# Reading a minibinder's interface with methyltransferase H, edit by edit

Target sequence: MKLFILAVGHKMPGWIASGFDEYTKRMPPELRIELREIKPELRSGGRSADSVMAAERQKIEAALPKGARIVALDERGRDWTTMQLAQALPGWQQDGRDVAFVIGGADGLDPELKARADVLLRISSMTLPHGMVRVLLAEQLYRAWSITQNHPYHRA

Starting binder: EIEILLDPSLTLKERLDEAMRIIMDARAKNGDRDFRDAYRVARVYAFLGSKKSGVPNKEFYREFEKAFDKAEAEADQ

The target is ribosomal RNA large subunit methyltransferase H from Burkholderia ambifaria, and the binder is a 77-residue minibinder. The site has a nonpolar middle, including target W15, M126, P129, M132 and L136, bordered by polar and charged residues such as E22, D79, S125 and E139. The binder lays helix 3 across it, with helices 1 and 4 adding contacts.

All structures and effects on binding here are computed predictions, not measurements. Each mutant is built on, and compared with, the best design so far, called the reference.

## R43F

Binder R43, on helix 3, forms a salt bridge with target E139, hydrogen-bonds to and rests against Y153, and sits near the like-charged R143. Following R43F, the complex is predicted to be less stable.

The phenylalanine lies against target A156 instead. Losing the arginine's polar partners probably costs more than relief from R143 returns. The edit is dropped.

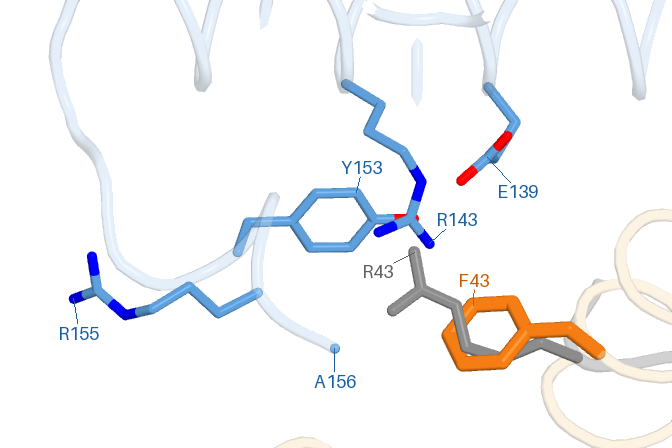
R43F near target E139, R143, Y153, R155 and A156, with the old side chain in gray, the new one in orange and target residues in blue. These views use one predicted model apiece and draw its polar contacts as dashes; the description keeps to bonds found in a majority of the models.

## V41T

Binder V41, on helix 3, nestles against target M126 and L136. If V41T is introduced, binding is expected to stay about the same.

Threonine keeps M126 and loses L136, which binder R40 now reaches. Its valine-like shape may explain why the hydroxyl is tolerated. The reference keeps valine.

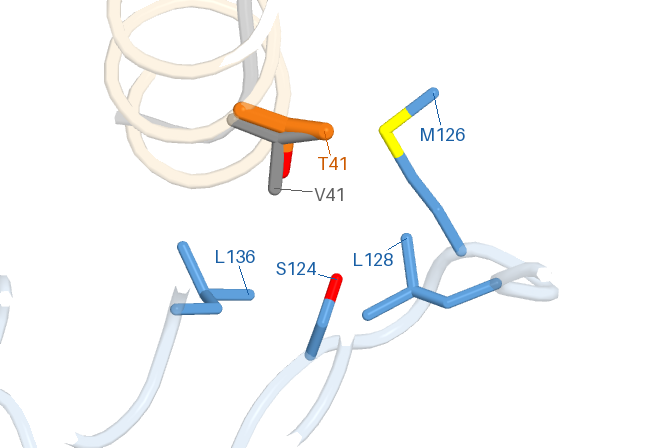
V41T with target S124, M126, L128 and L136.

## R36F

Binder R36, on helix 3, only grazes target T81. The prediction classes R36F as affinity-reducing.

The ring finds no lasting partner on the target, and the contacts do not explain the decline. Arginine stays.

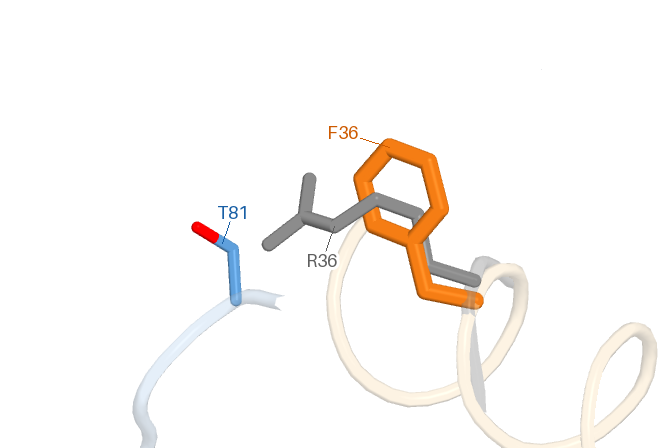
R36F beside target T81.

## R40F and N57E

On helix 3, binder R40 hydrogen-bonds to the target's I123 backbone and to Q140, which it also leans on. On helix 4, binder N57 just brushes target E22 and R26. With R40F and N57E in place, the binder is predicted to bind far better.

F40 settles against target L136 and Q140, while E57 forms a salt bridge with R26 despite the nearby negative charge of E22. The nonpolar contact, the charge pair or both could be responsible. This mutant becomes the reference.

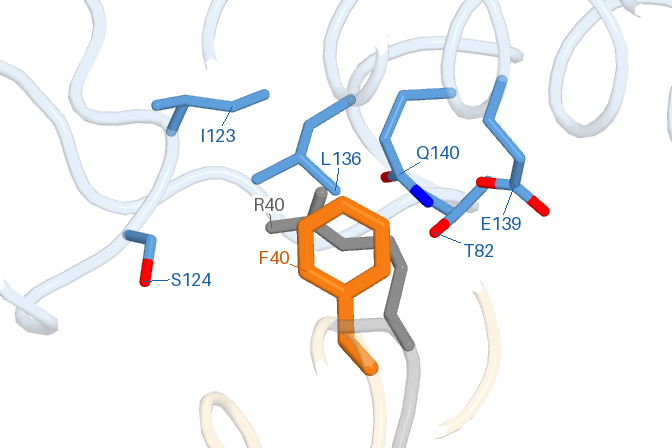
R40F among target T82, I123, S124, L136, E139 and Q140.

## E65D

Binder E65, on helix 4, pairs with target R155 in the starting design but has no consistent contact in the reference. In the model, the E65D mutant performs far worse than the reference.

The shorter aspartate does form a salt bridge with R155, but elsewhere binder R33 loses its own with target D79. The binder may shift to gain one at the expense of the other, though that hardly accounts for so large a drop. E65 is retained.

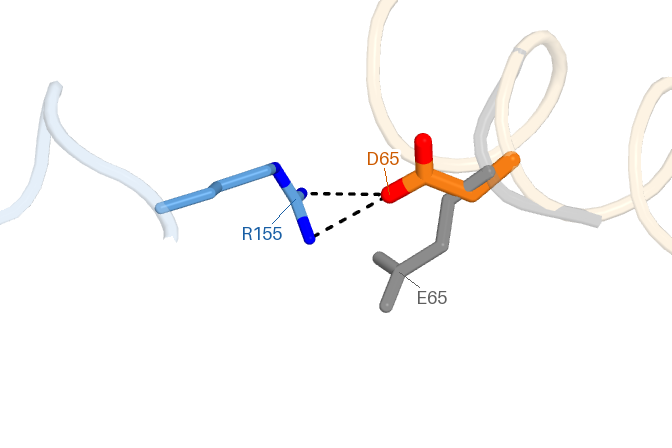
E65D beside target R155.

## F40H and E57H

Binder F40 touches target L136 and Q140, and binder E57 pairs with target R26. Following F40H and E57H, the modelled complex is less stable.

H40 keeps Q140 but not L136, and H57 meets R26 through a hydrogen bond and packing. A mostly neutral histidine is probably a poor substitute for glutamate opposite an arginine, although the two edits cannot be separated. Neither is kept.

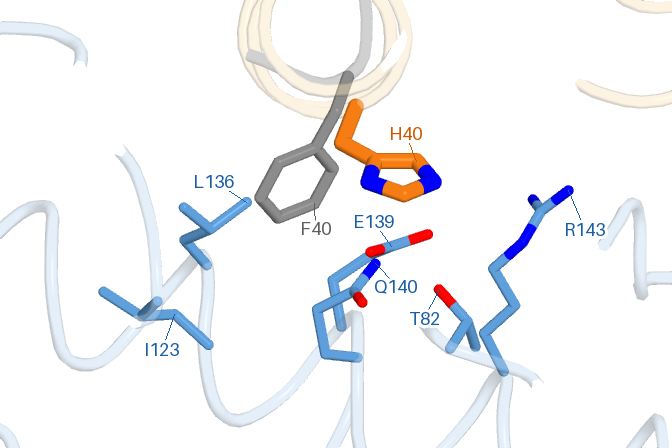
F40H among target T82, I123, L136, E139, Q140 and R143.

## E57L and Y61D

Both positions are on binder helix 4, where E57 bridges to target R26 and Y61 rests on target Y153 and A156. If E57L and Y61D are introduced, binding is expected to weaken.

L57 lies against R26, and D61 takes over the salt bridge while still touching Y153. Binder R33 also loses packing against target D79 and R122. Moving the acid along the helix may pull the binder into a less suitable pose, or the tyrosine ring may be missed. The reference stands.

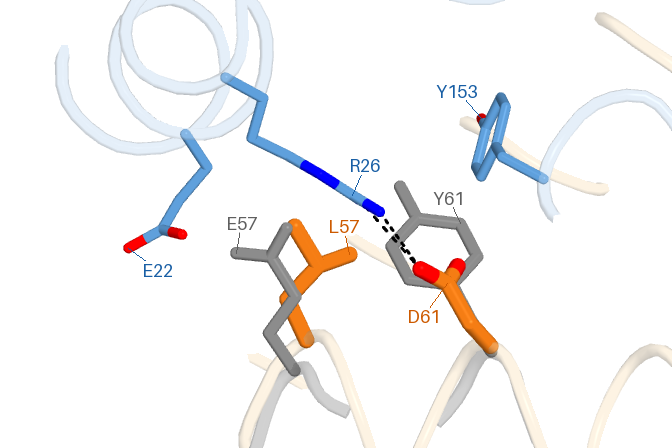
Y61D and E57L with target E22, R26 and Y153, the old binder overlaid on the new pose.

## D34K and F40N

On helix 3, binder D34 hydrogen-bonds to target S125, and binder F40 sits against target L136 and Q140. Together, D34K and F40N are classed as affinity-enhancing in the prediction.

K34 lies along S125, while N40 scarcely reaches L136 and Q140. Removing an acid from the end of the helix that faces target D79 might help, but the contacts offer no clear explanation. The design evidently can do without a ring at position 40. Both edits enter the reference.

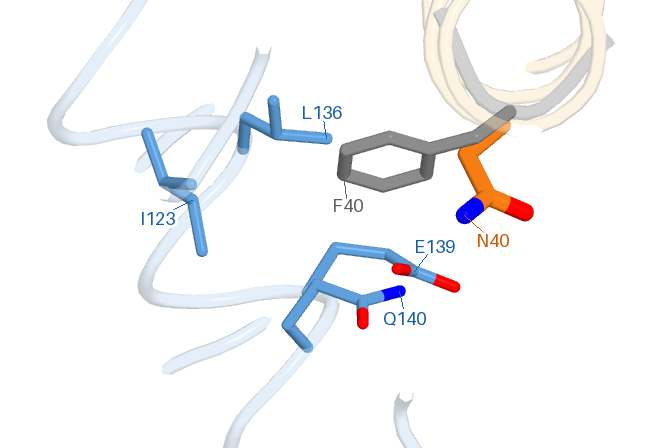
F40N with target I123, L136, E139 and Q140.

## Y45L

Binder Y45, on helix 3, contacts target W15, P129 and M132. With Y45L in place, the model suggests slightly better binding.

Leucine keeps W15 and M132, binder I2 picks up target P129, and binder V44 regains target L136. A smaller, wholly nonpolar side chain may let its neighbours settle onto this greasy patch. The edit is carried forward.

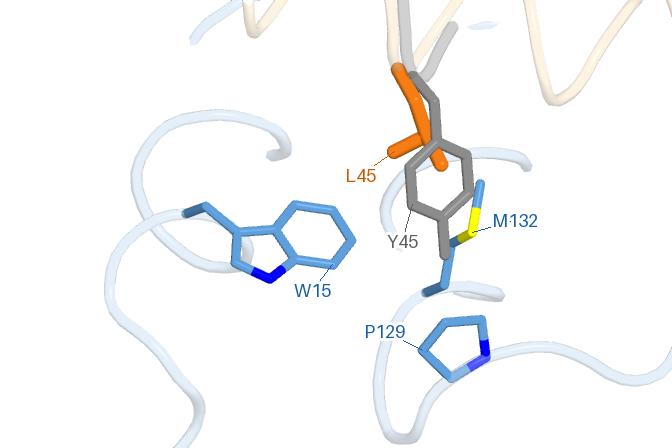
Y45L against target W15, P129 and M132.

## K34Q and Y61L

Binder K34 now only skims target S125, and binder Y61 rests on target A156. The mutant with K34Q and Y61L is computed to perform worse than the reference.

Q34 and L61 make much the same contacts as their predecessors, so the cause is unclear. Either the lost positive charge or the lost ring could matter. Both edits are dropped.

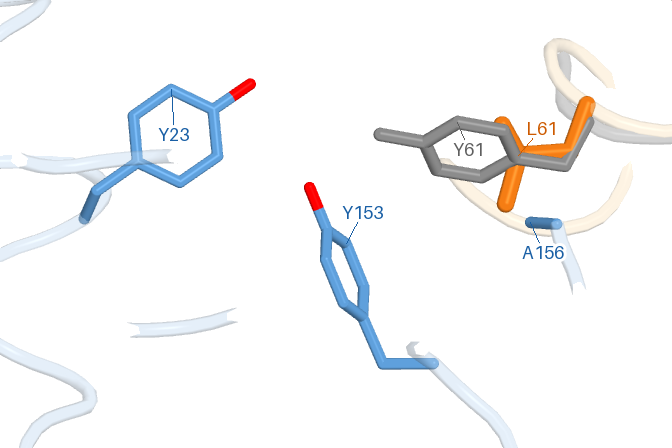
Y61L with target Y23, Y153 and A156.

## F35Y and Y61D

Binder F35, on helix 3, has no regular contact with the target, while binder Y61 meets target A156. Following F35Y and Y61D, the complex is predicted to be less stable.

Y35 also stays out of contact, and D61 hardly reaches A156. Binder V41 and V44 both lose target L136. Every mutant that replaces Y61 has fared worse, which suggests that the tyrosine is useful, although each carries another edit too. The reference is unchanged.

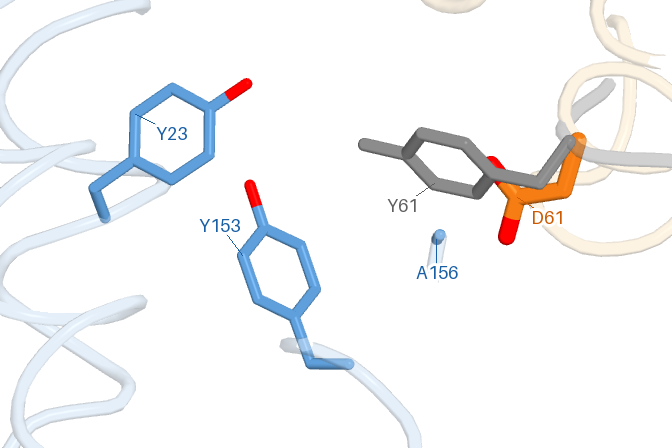
Y61D with target Y23, Y153 and A156.

## I2L and D37N

Binder I2, on helix 1, touches target P129 and M132. Binder D37, on helix 3, sits against target S124 and hydrogen-bonds to the backbone and side chain of S125. If I2L and D37N are introduced, predicted binding stays about the same.

L2 moves to target M126, and N37 keeps S124 without the bonds to S125. Those bonds may be dispensable, or offset by gains such as binder R33's hydrogen bond to the target D79 backbone. Neither edit is adopted.

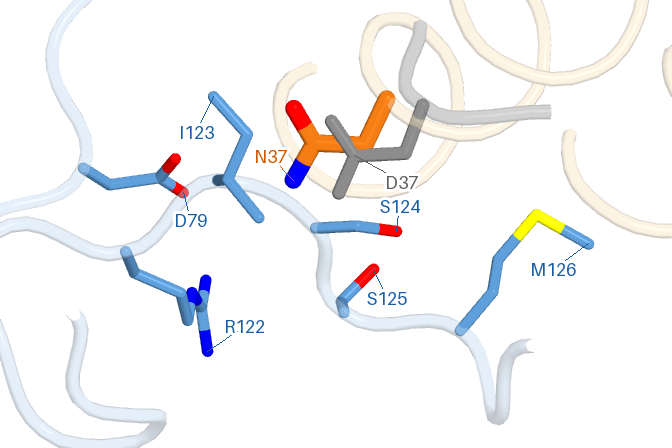
D37N with target D79, R122, I123, S124, S125 and M126.

## D7N and K51Q

Binder D7 lies in a loop with no persistent target contact. Binder K51, on helix 3, lies against target E22 and forms a salt bridge with it, close to the positive K25. The computed call for D7N with K51Q is affinity-neutral.

N7 remains unengaged, and Q51 stays against E22 with a hydrogen bond. Losing the attraction to E22 may be balanced by losing the repulsion from K25. The reference stays as it is.

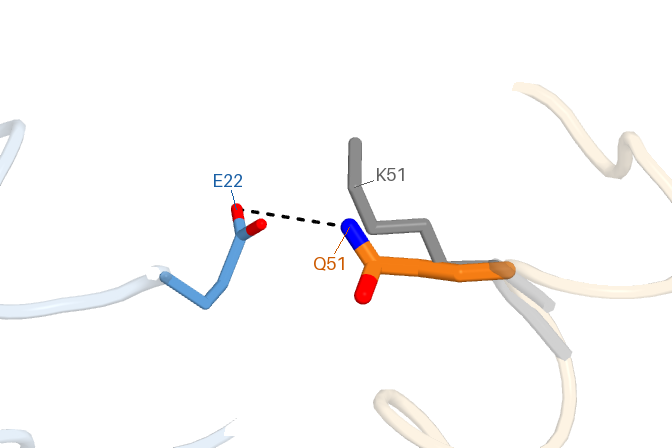
K51Q beside target E22.

## K51H

Here the lysine paired with target E22 is edited alone. With K51H in place, the binder is expected to bind about as well as before.

Like glutamine, histidine touches E22 and hydrogen-bonds to it, which suggests that a polar partner is enough here. Lysine is retained.

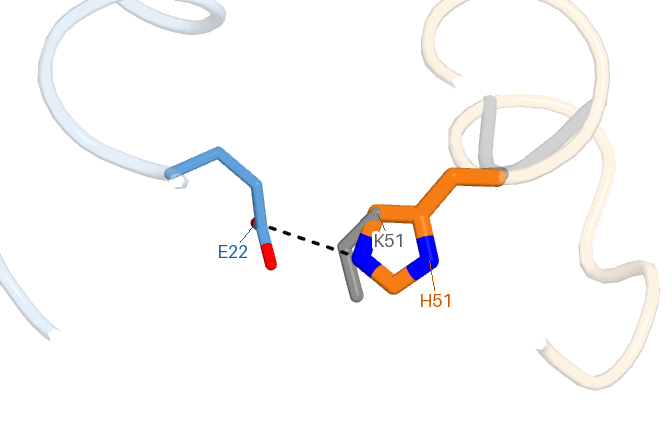
K51H beside target E22.

## The resulting design

The best design carries D34K, R40N, Y45L and N57E: EIEILLDPSLTLKERLDEAMRIIMDARAKNGDRKFRDAYNVARVLAFLGSKKSGVPEKEFYREFEKAFDKAEAEADQ

It is predicted to bind far better than the starting design, and its interface is modelled with confidence.

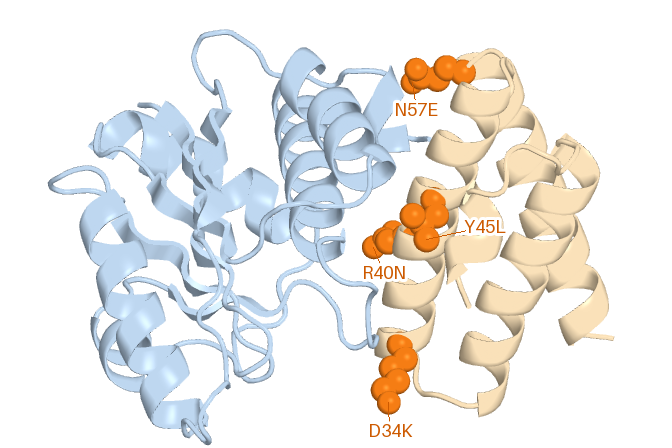
The whole final complex, with the target in pale blue, the binder in pale orange and the side chains that differ from the start as orange spheres.

## What this target wants

The predictions favor a nonpolar face on binder helix 3. V41 and V44 cover the region around target L136, L45 meets W15 and M132, and F47 and L48 lie along G19, E22 and Y23, with I2 and L6 supporting them from helix 1. Leucine slightly outdoes tyrosine at 45, and threonine is tolerated at 41.

Around that face, they favor arginine over phenylalanine at binder positions 36 and 43, and glutamate over aspartate at 65. They also favor glutamate at 57 opposite target R26, tyrosine at 61 and lysine at 34, though that evidence comes only from paired edits. Position 51 accepts lysine, glutamine or histidine against target E22, and position 40 need not be bulky.

The changes to avoid, on these predictions, are replacing those arginines with phenylalanine, shortening E65 and, less certainly, giving up E57 or Y61. A new salt bridge alone is no assurance of better predicted binding, so check what the rest of the interface loses when it forms.